The surface covered by this nanobody, as modelled, was a patch where helices, loops and a strand meet on a RimI-like ribosomal protein S18 acetylase from Tolumonas. Nothing here was measured: the structures were predicted, and every binding outcome was computed from their interfaces.

Target sequence: MLSLMIIRAIKETDWPAILRIQNEVYPDIVPESEAVLRSKTKLGPTTCLTICDRQNNVAGYCLAHPWTQDPASLHSIYEMPSAPQLLYIHDMAIAPSYAGKRLGNRTLQYLQSWAKKHGYTTLSLVSLGQAVSYWQQHGFLHTGLQVDTDQYGEGASYMLKQI

Starting nanobody: QVQLQESGGGLVQAGGSLRLSCAASAAIFSSYAMGWYRQAPGKERAAAAAASTGGRTWAADSVKGRFTISRDNAKNTVYLQMNSLKPEDTAVYYCAAFIWEFGGVYYWGQGTQVTVSS

Numbering runs sequentially along each chain, with no antibody scheme. Every edit was to the binder, and each candidate was compared with the template, meaning the best design up to that point. The starting template could not be placed reliably on the target.

G103→Y, in CDR3, was likely detrimental to binding relative to the template. It put a bulky ring where flexible glycine had been, but neither version had a dependable pose, so contacts could not explain the result.

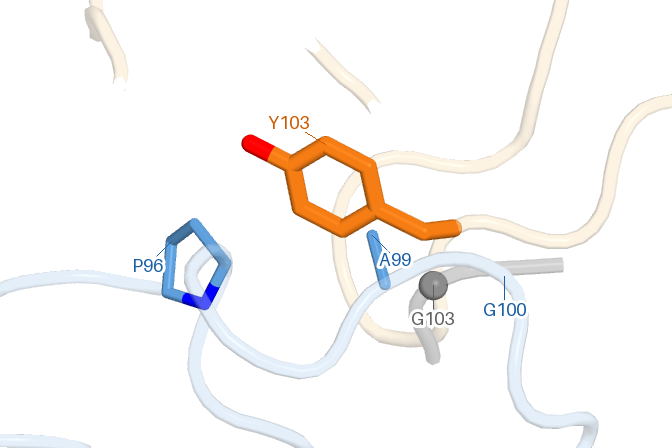
G103→Y near target P96, A99 and G100, with the old side chain in gray, the new one in orange and target residues in blue. The close-ups each come from a single predicted structure, whose polar contacts are dashed; the text goes by what most predictions agree on, which may be fewer bonds.

Under Y106→E, also in CDR3, predicted affinity moved downward. An aromatic ring became a negative charge, but with the binder's placement still uncertain, no particular interaction could be blamed.

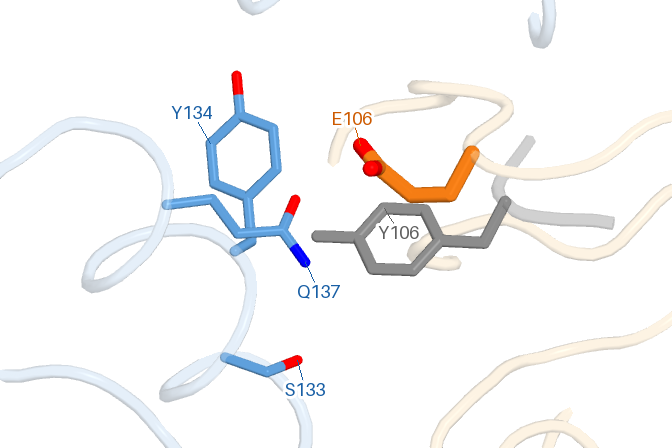
Y106→E with target S133, Y134 and Q137.

In the I99→V candidate, modelled binding was about as strong as in the template. Trimming this CDR3 side chain by one carbon left the pose unresolved, and the starting sequence remained the template.

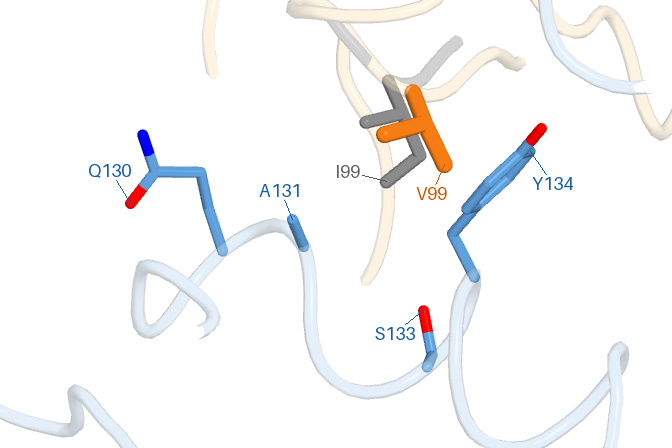
I99→V with target Q130, A131, S133 and Y134.

As far as predicted binding went, E101→Q was beneficial, and it became the template. The binder now had a credible pose. Its Q101, in CDR3, lay against target V25 and Y26 and hydrogen-bonded to Y26 and the backbone of M92, while its main chain paired with that of target I94. Glutamine is nearly the same shape as glutamate, but it is neutral and can donate hydrogen bonds, which plausibly suited a partly enclosed spot lined with backbone groups.

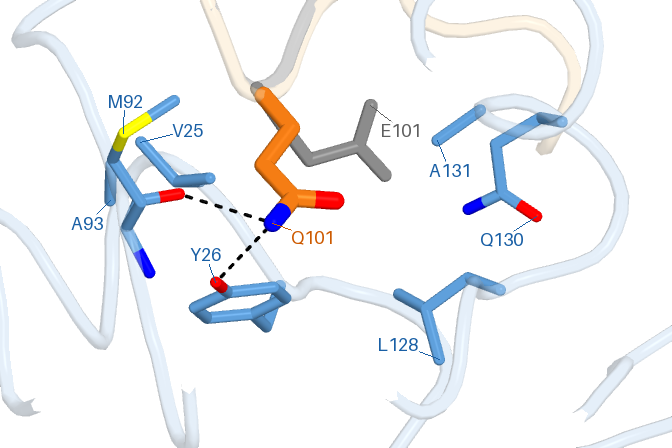
E101→Q with target V25, Y26, M92 and A93.

W100→G/Y106→D was likely very detrimental to binding, and the pose was no longer trustworthy. In the template, binder W100 had rested on target V25 and P96 and hydrogen-bonded to the E24 backbone. Binder Y106 had touched target Y134 and Q137, with a hydrogen bond to the latter. Both CDR3 rings went at once, so the loss could not be divided between them.

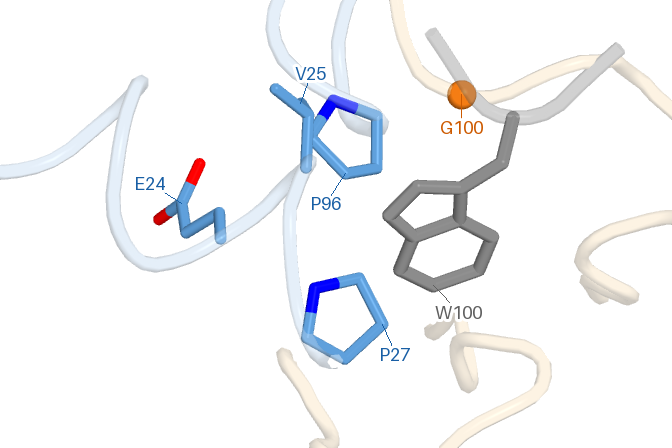
W100→G with target E24, V25, P27 and P96.

Under V105→P, computed affinity fell. The CDR3 valine had only grazed target G100, and proline made no lasting contact, although binder E44 picked up target L2. So little contact was lost that the cause may have lain in the loop itself, since proline restricts the backbone and removes an amide hydrogen.

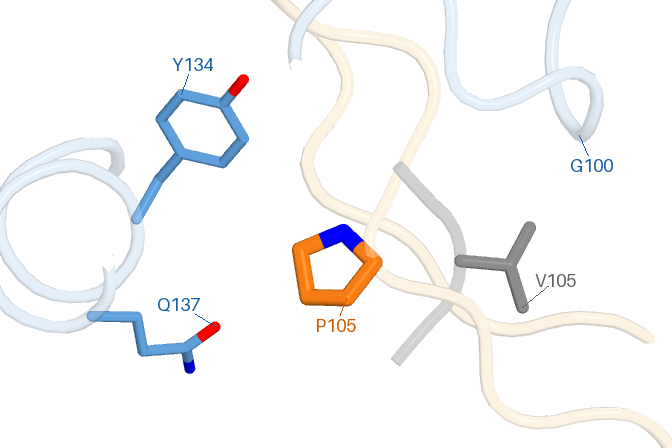
V105→P with target G100, Y134 and Q137.

In the R56→H candidate, predicted binding was stronger than in the template, and the edit was carried forward. This CDR2 arginine had hydrogen-bonded to the backbone of target N23 and leaned on E24 and P27, whereas histidine kept only P27. The contacts did not explain the gain, though a compact ring may cost less to hold in place than a long, flexible arginine.

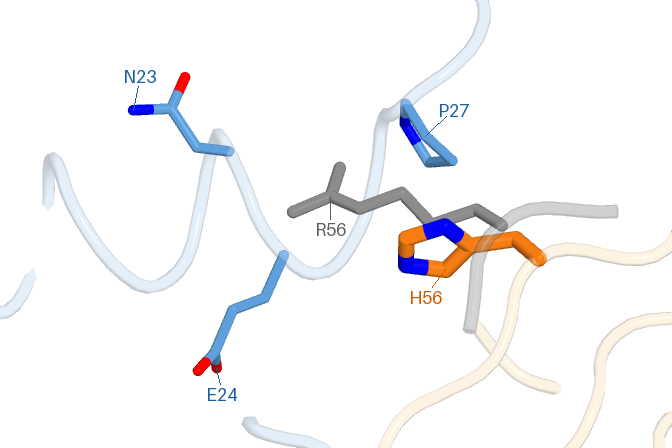
R56→H with target N23, E24 and P27.

For modelled binding, W58→L/Q101→M was detrimental. In CDR2, leucine kept the tryptophan's contact with target P96 but gave up S97, which binder A47 now touched. Methionine retained V25, Y26 and the main-chain pairing with I94, and reached target Q130 and A131, but lost glutamine's hydrogen bonds to Y26 and M92. Those bonds were a reasonable suspect, although neither edit was tested alone.

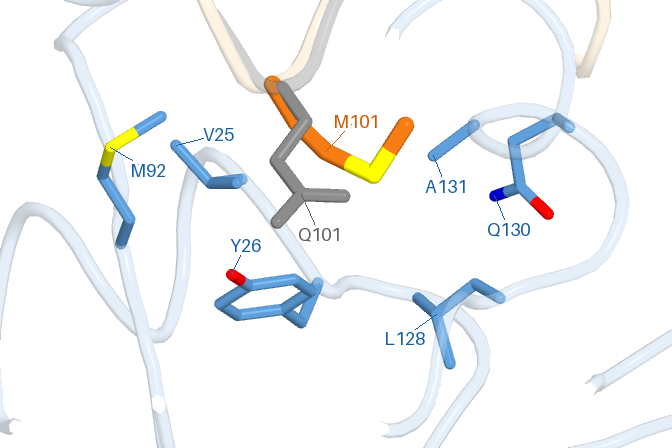
Q101→M with target V25, Y26, M92, Q130 and A131.

I99→W was likely beneficial for binding, and it joined the template. Isoleucine had touched only target Y134, while tryptophan spread along that helix over S133, Y134 and Q137 and hydrogen-bonded to S133. Binder Y32 also gained a hydrogen bond to S133, and binder Y106 lost its bond to Q137. A broad ring with a polar NH seemed a good match for this partly aromatic, partly polar surface.

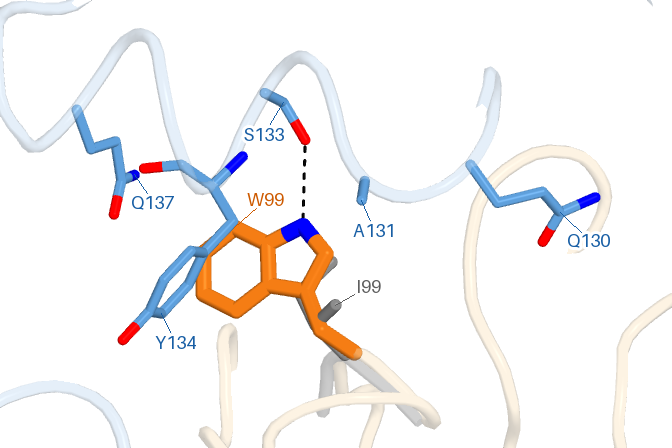
I99→W with target S133, Y134 and Q137.

Under Q101→F, predicted affinity dropped sharply. Phenylalanine kept V25, Y26 and the I94 pairing and added target L128, Q130 and A131, but its side chain could not hydrogen-bond to Y26 or M92. Binder F102 gained a main-chain bond to target G104, yet binder Y32 and W99 lost their bonds to S133, and W100 lost its bond to the E24 backbone. The ring probably displaced its neighbours, and as with methionine, wider packing did not appear to replace glutamine's polar contacts.

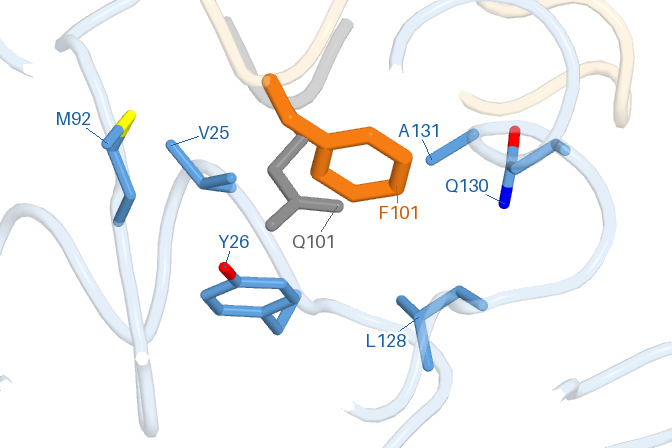
Q101→F with target V25, Y26, M92, L128, Q130 and A131.

In the W99→L/Y106→D candidate, computed binding was far weaker than in the template. Leucine held only target Y134, giving up S133 and Q137, and aspartate exchanged tyrosine's faint touch on Q137 for an equally faint one on target R102. Binder W58 gained contact with E24, but the hydrogen bonds from binder Y32 to S133 and binder T53 to Q130 disappeared. This pair alone could not show which edit mattered.

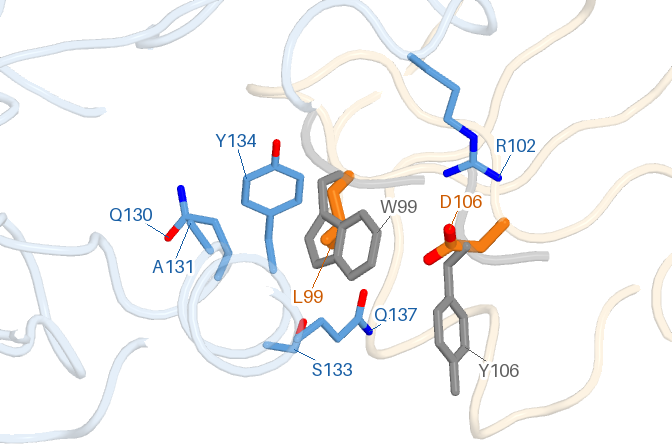
W99→L/Y106→D with target R102, S133, Y134 and Q137.

As far as predicted binding went, F102→W was highly detrimental. The CDR3 phenylalanine had nestled among target M92, A131, Y134 and W135, and with tryptophan the binder had no reliable placement. That hydrophobic pocket was presumably too tight for the larger ring system.

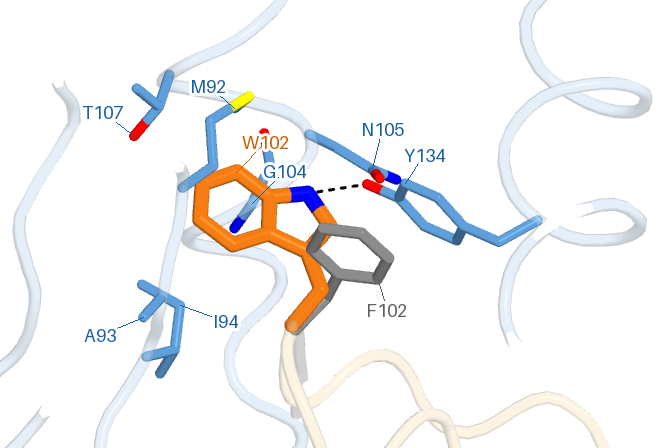
F102→W with target M92, A93, I94 and Y134.

W99→L on its own was likely very detrimental to binding. Leucine again touched only target Y134, and binder Y32 again lost its bond to S133. Binder Y106 regained packing and a hydrogen bond with Q137, without rescuing the candidate. Losing this tryptophan was therefore enough for a large predicted drop, even without the aspartate at 106.

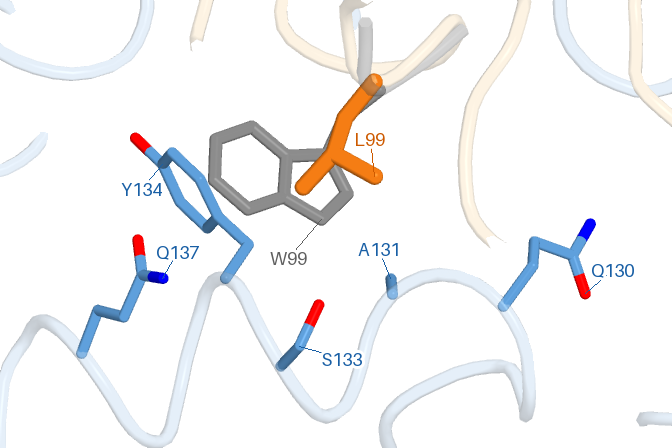
W99→L with target S133, Y134 and Q137.

Under W100→K/G103→N, modelled affinity fell a long way, and the pose became unreliable. In this template, binder W100 had covered target V25 and hydrogen-bonded to the backbones of E24 and V25, while binder G103 had made a main-chain bond with target G100. Lysine lacks the flat ring, and asparagine might have crowded a close backbone approach, so either could have been responsible.

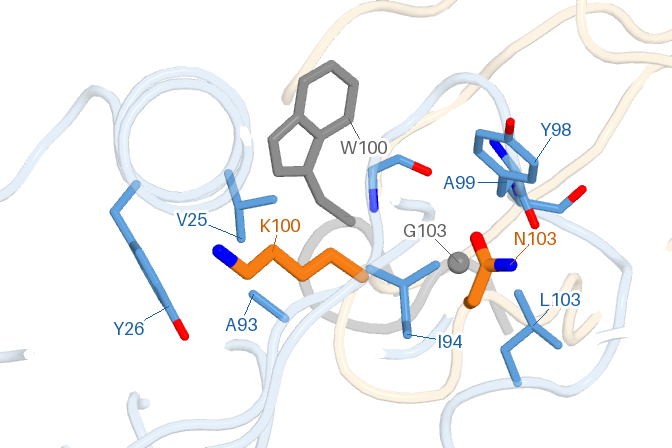
W100→K/G103→N overlaid on the template's pose, with target V25, Y26, I94, A95 and A99.

In the Y32→G candidate, predicted binding was about as strong as in the template, which stayed unchanged. Removing this CDR1 ring removed its hydrogen bond to target S133, and glycine made no persistent contact. That bond looked dispensable, which suggested that the value of binder W99 lay mainly in its own contacts.

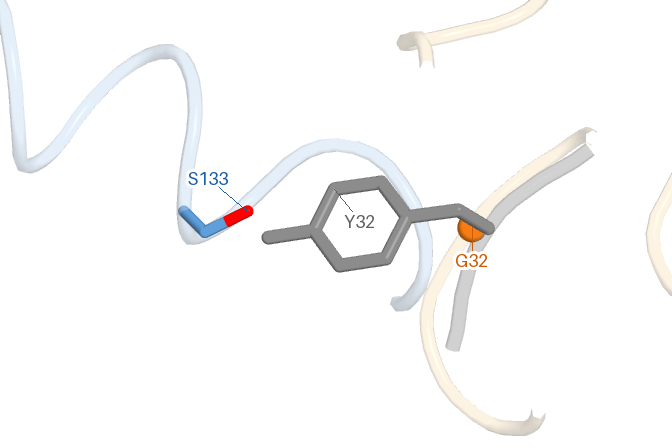
Y32→G with target S133.

For computed binding, W58→H was roughly neutral and was not kept. Histidine lay against target P96 and S97 just as tryptophan had, and binder Y37 gained contact with target G100. A smaller ring apparently covered this loop well enough.

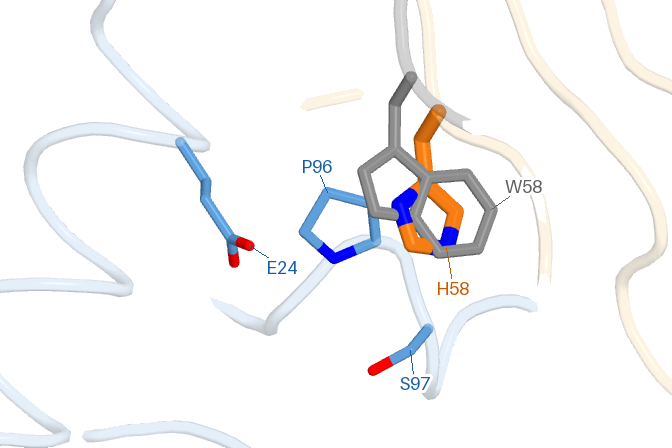
W58→H with target E24, P96 and S97.

F102→L/Y106→E was likely beneficial for binding, and it became the template. Leucine stayed against target M92, Y134 and W135 while letting go of A131, and glutamate hydrogen-bonded to Q137, which tyrosine had only brushed. Binder Y37 gained a hydrogen bond to the backbone of target A99, binder F98 settled against the same residue, and binder Y32 lost its bond to S133. A smaller pocket residue may have let the loop seat better, but neither edit could be credited alone. Y106→E had been unfavorable in the poorly placed starting design, so its effect may have depended on context.

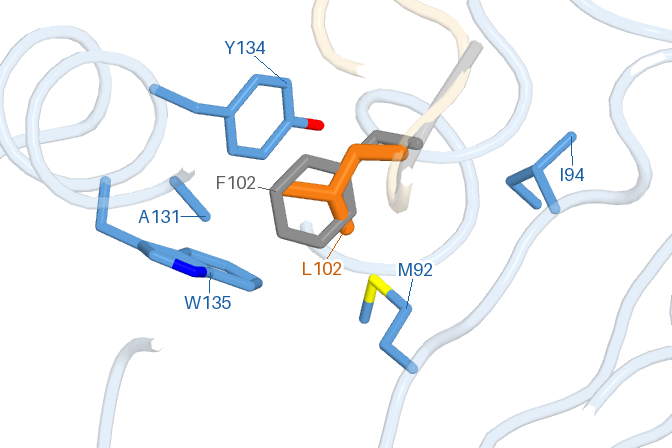
F102→L with target M92, I94, A131, Y134 and W135.

Under W100→S, predicted affinity moved steeply downward, and no dependable pose remained. Serine was presumably too small to span target V25 and P96 while hydrogen-bonding to the E24 backbone, as tryptophan had. This single edit supported what the paired glycine and lysine edits had only suggested, that the pose relied on binder W100.

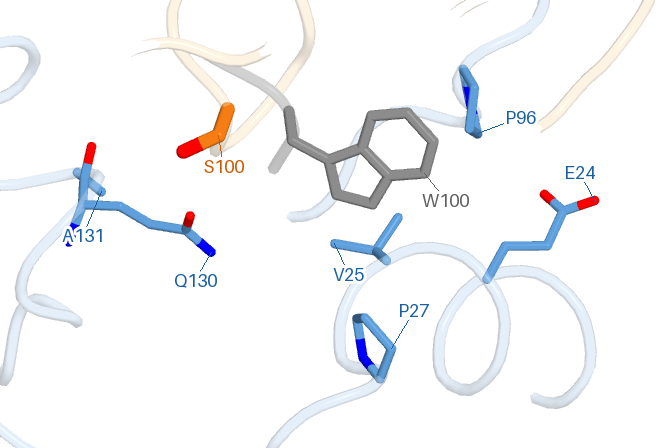
W100→S overlaid on the template's pose, with target E24, V25, P27 and P96.

The best design overall carried R56→H/I99→W/E101→Q/F102→L/Y106→E. It had a confidently modelled interface and was predicted to bind far better than the starting nanobody.

Final nanobody: QVQLQESGGGLVQAGGSLRLSCAASAAIFSSYAMGWYRQAPGKERAAAAAASTGGHTWAADSVKGRFTISRDNAKNTVYLQMNSLKPEDTAVYYCAAFWWQLGGVEYWGQGTQVTVSS

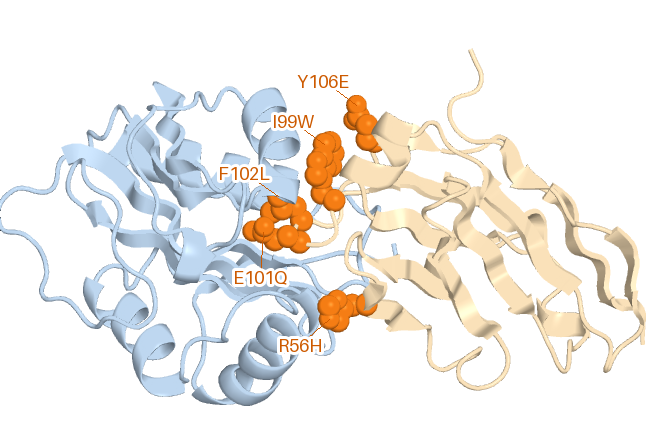
The whole final complex, with the target in pale blue, the binder in pale orange and side chains that differ from the start as orange spheres.

Taken together, the predictions favored an interface carried by binder positions 99 to 102 in CDR3. They favored tryptophan at 99, lying along target S133, Y134 and Q137, and another at 100, covering V25 and P96 and bonding to the E24 backbone. Position 101 did best with glutamine, whose neutral amide bonded to target Y26 and M92 while its main chain paired with I94. Position 102 suited a hydrophobic side chain no larger than phenylalanine against target M92, Y134 and W135, with leucine favored in company with a glutamate at 106 that reached Q137.

Around that core, the models favored histidine at binder 56 against target P27, accepted either tryptophan or histidine at 58, and did not need the tyrosine at 32. Glycine at 103, with its main-chain bond to target G100, was the safest choice on limited evidence. The changes they argued against were shrinking the tryptophan at 99 or 100, putting an acidic or purely hydrophobic side chain at 101, enlarging 102, and placing proline at 105.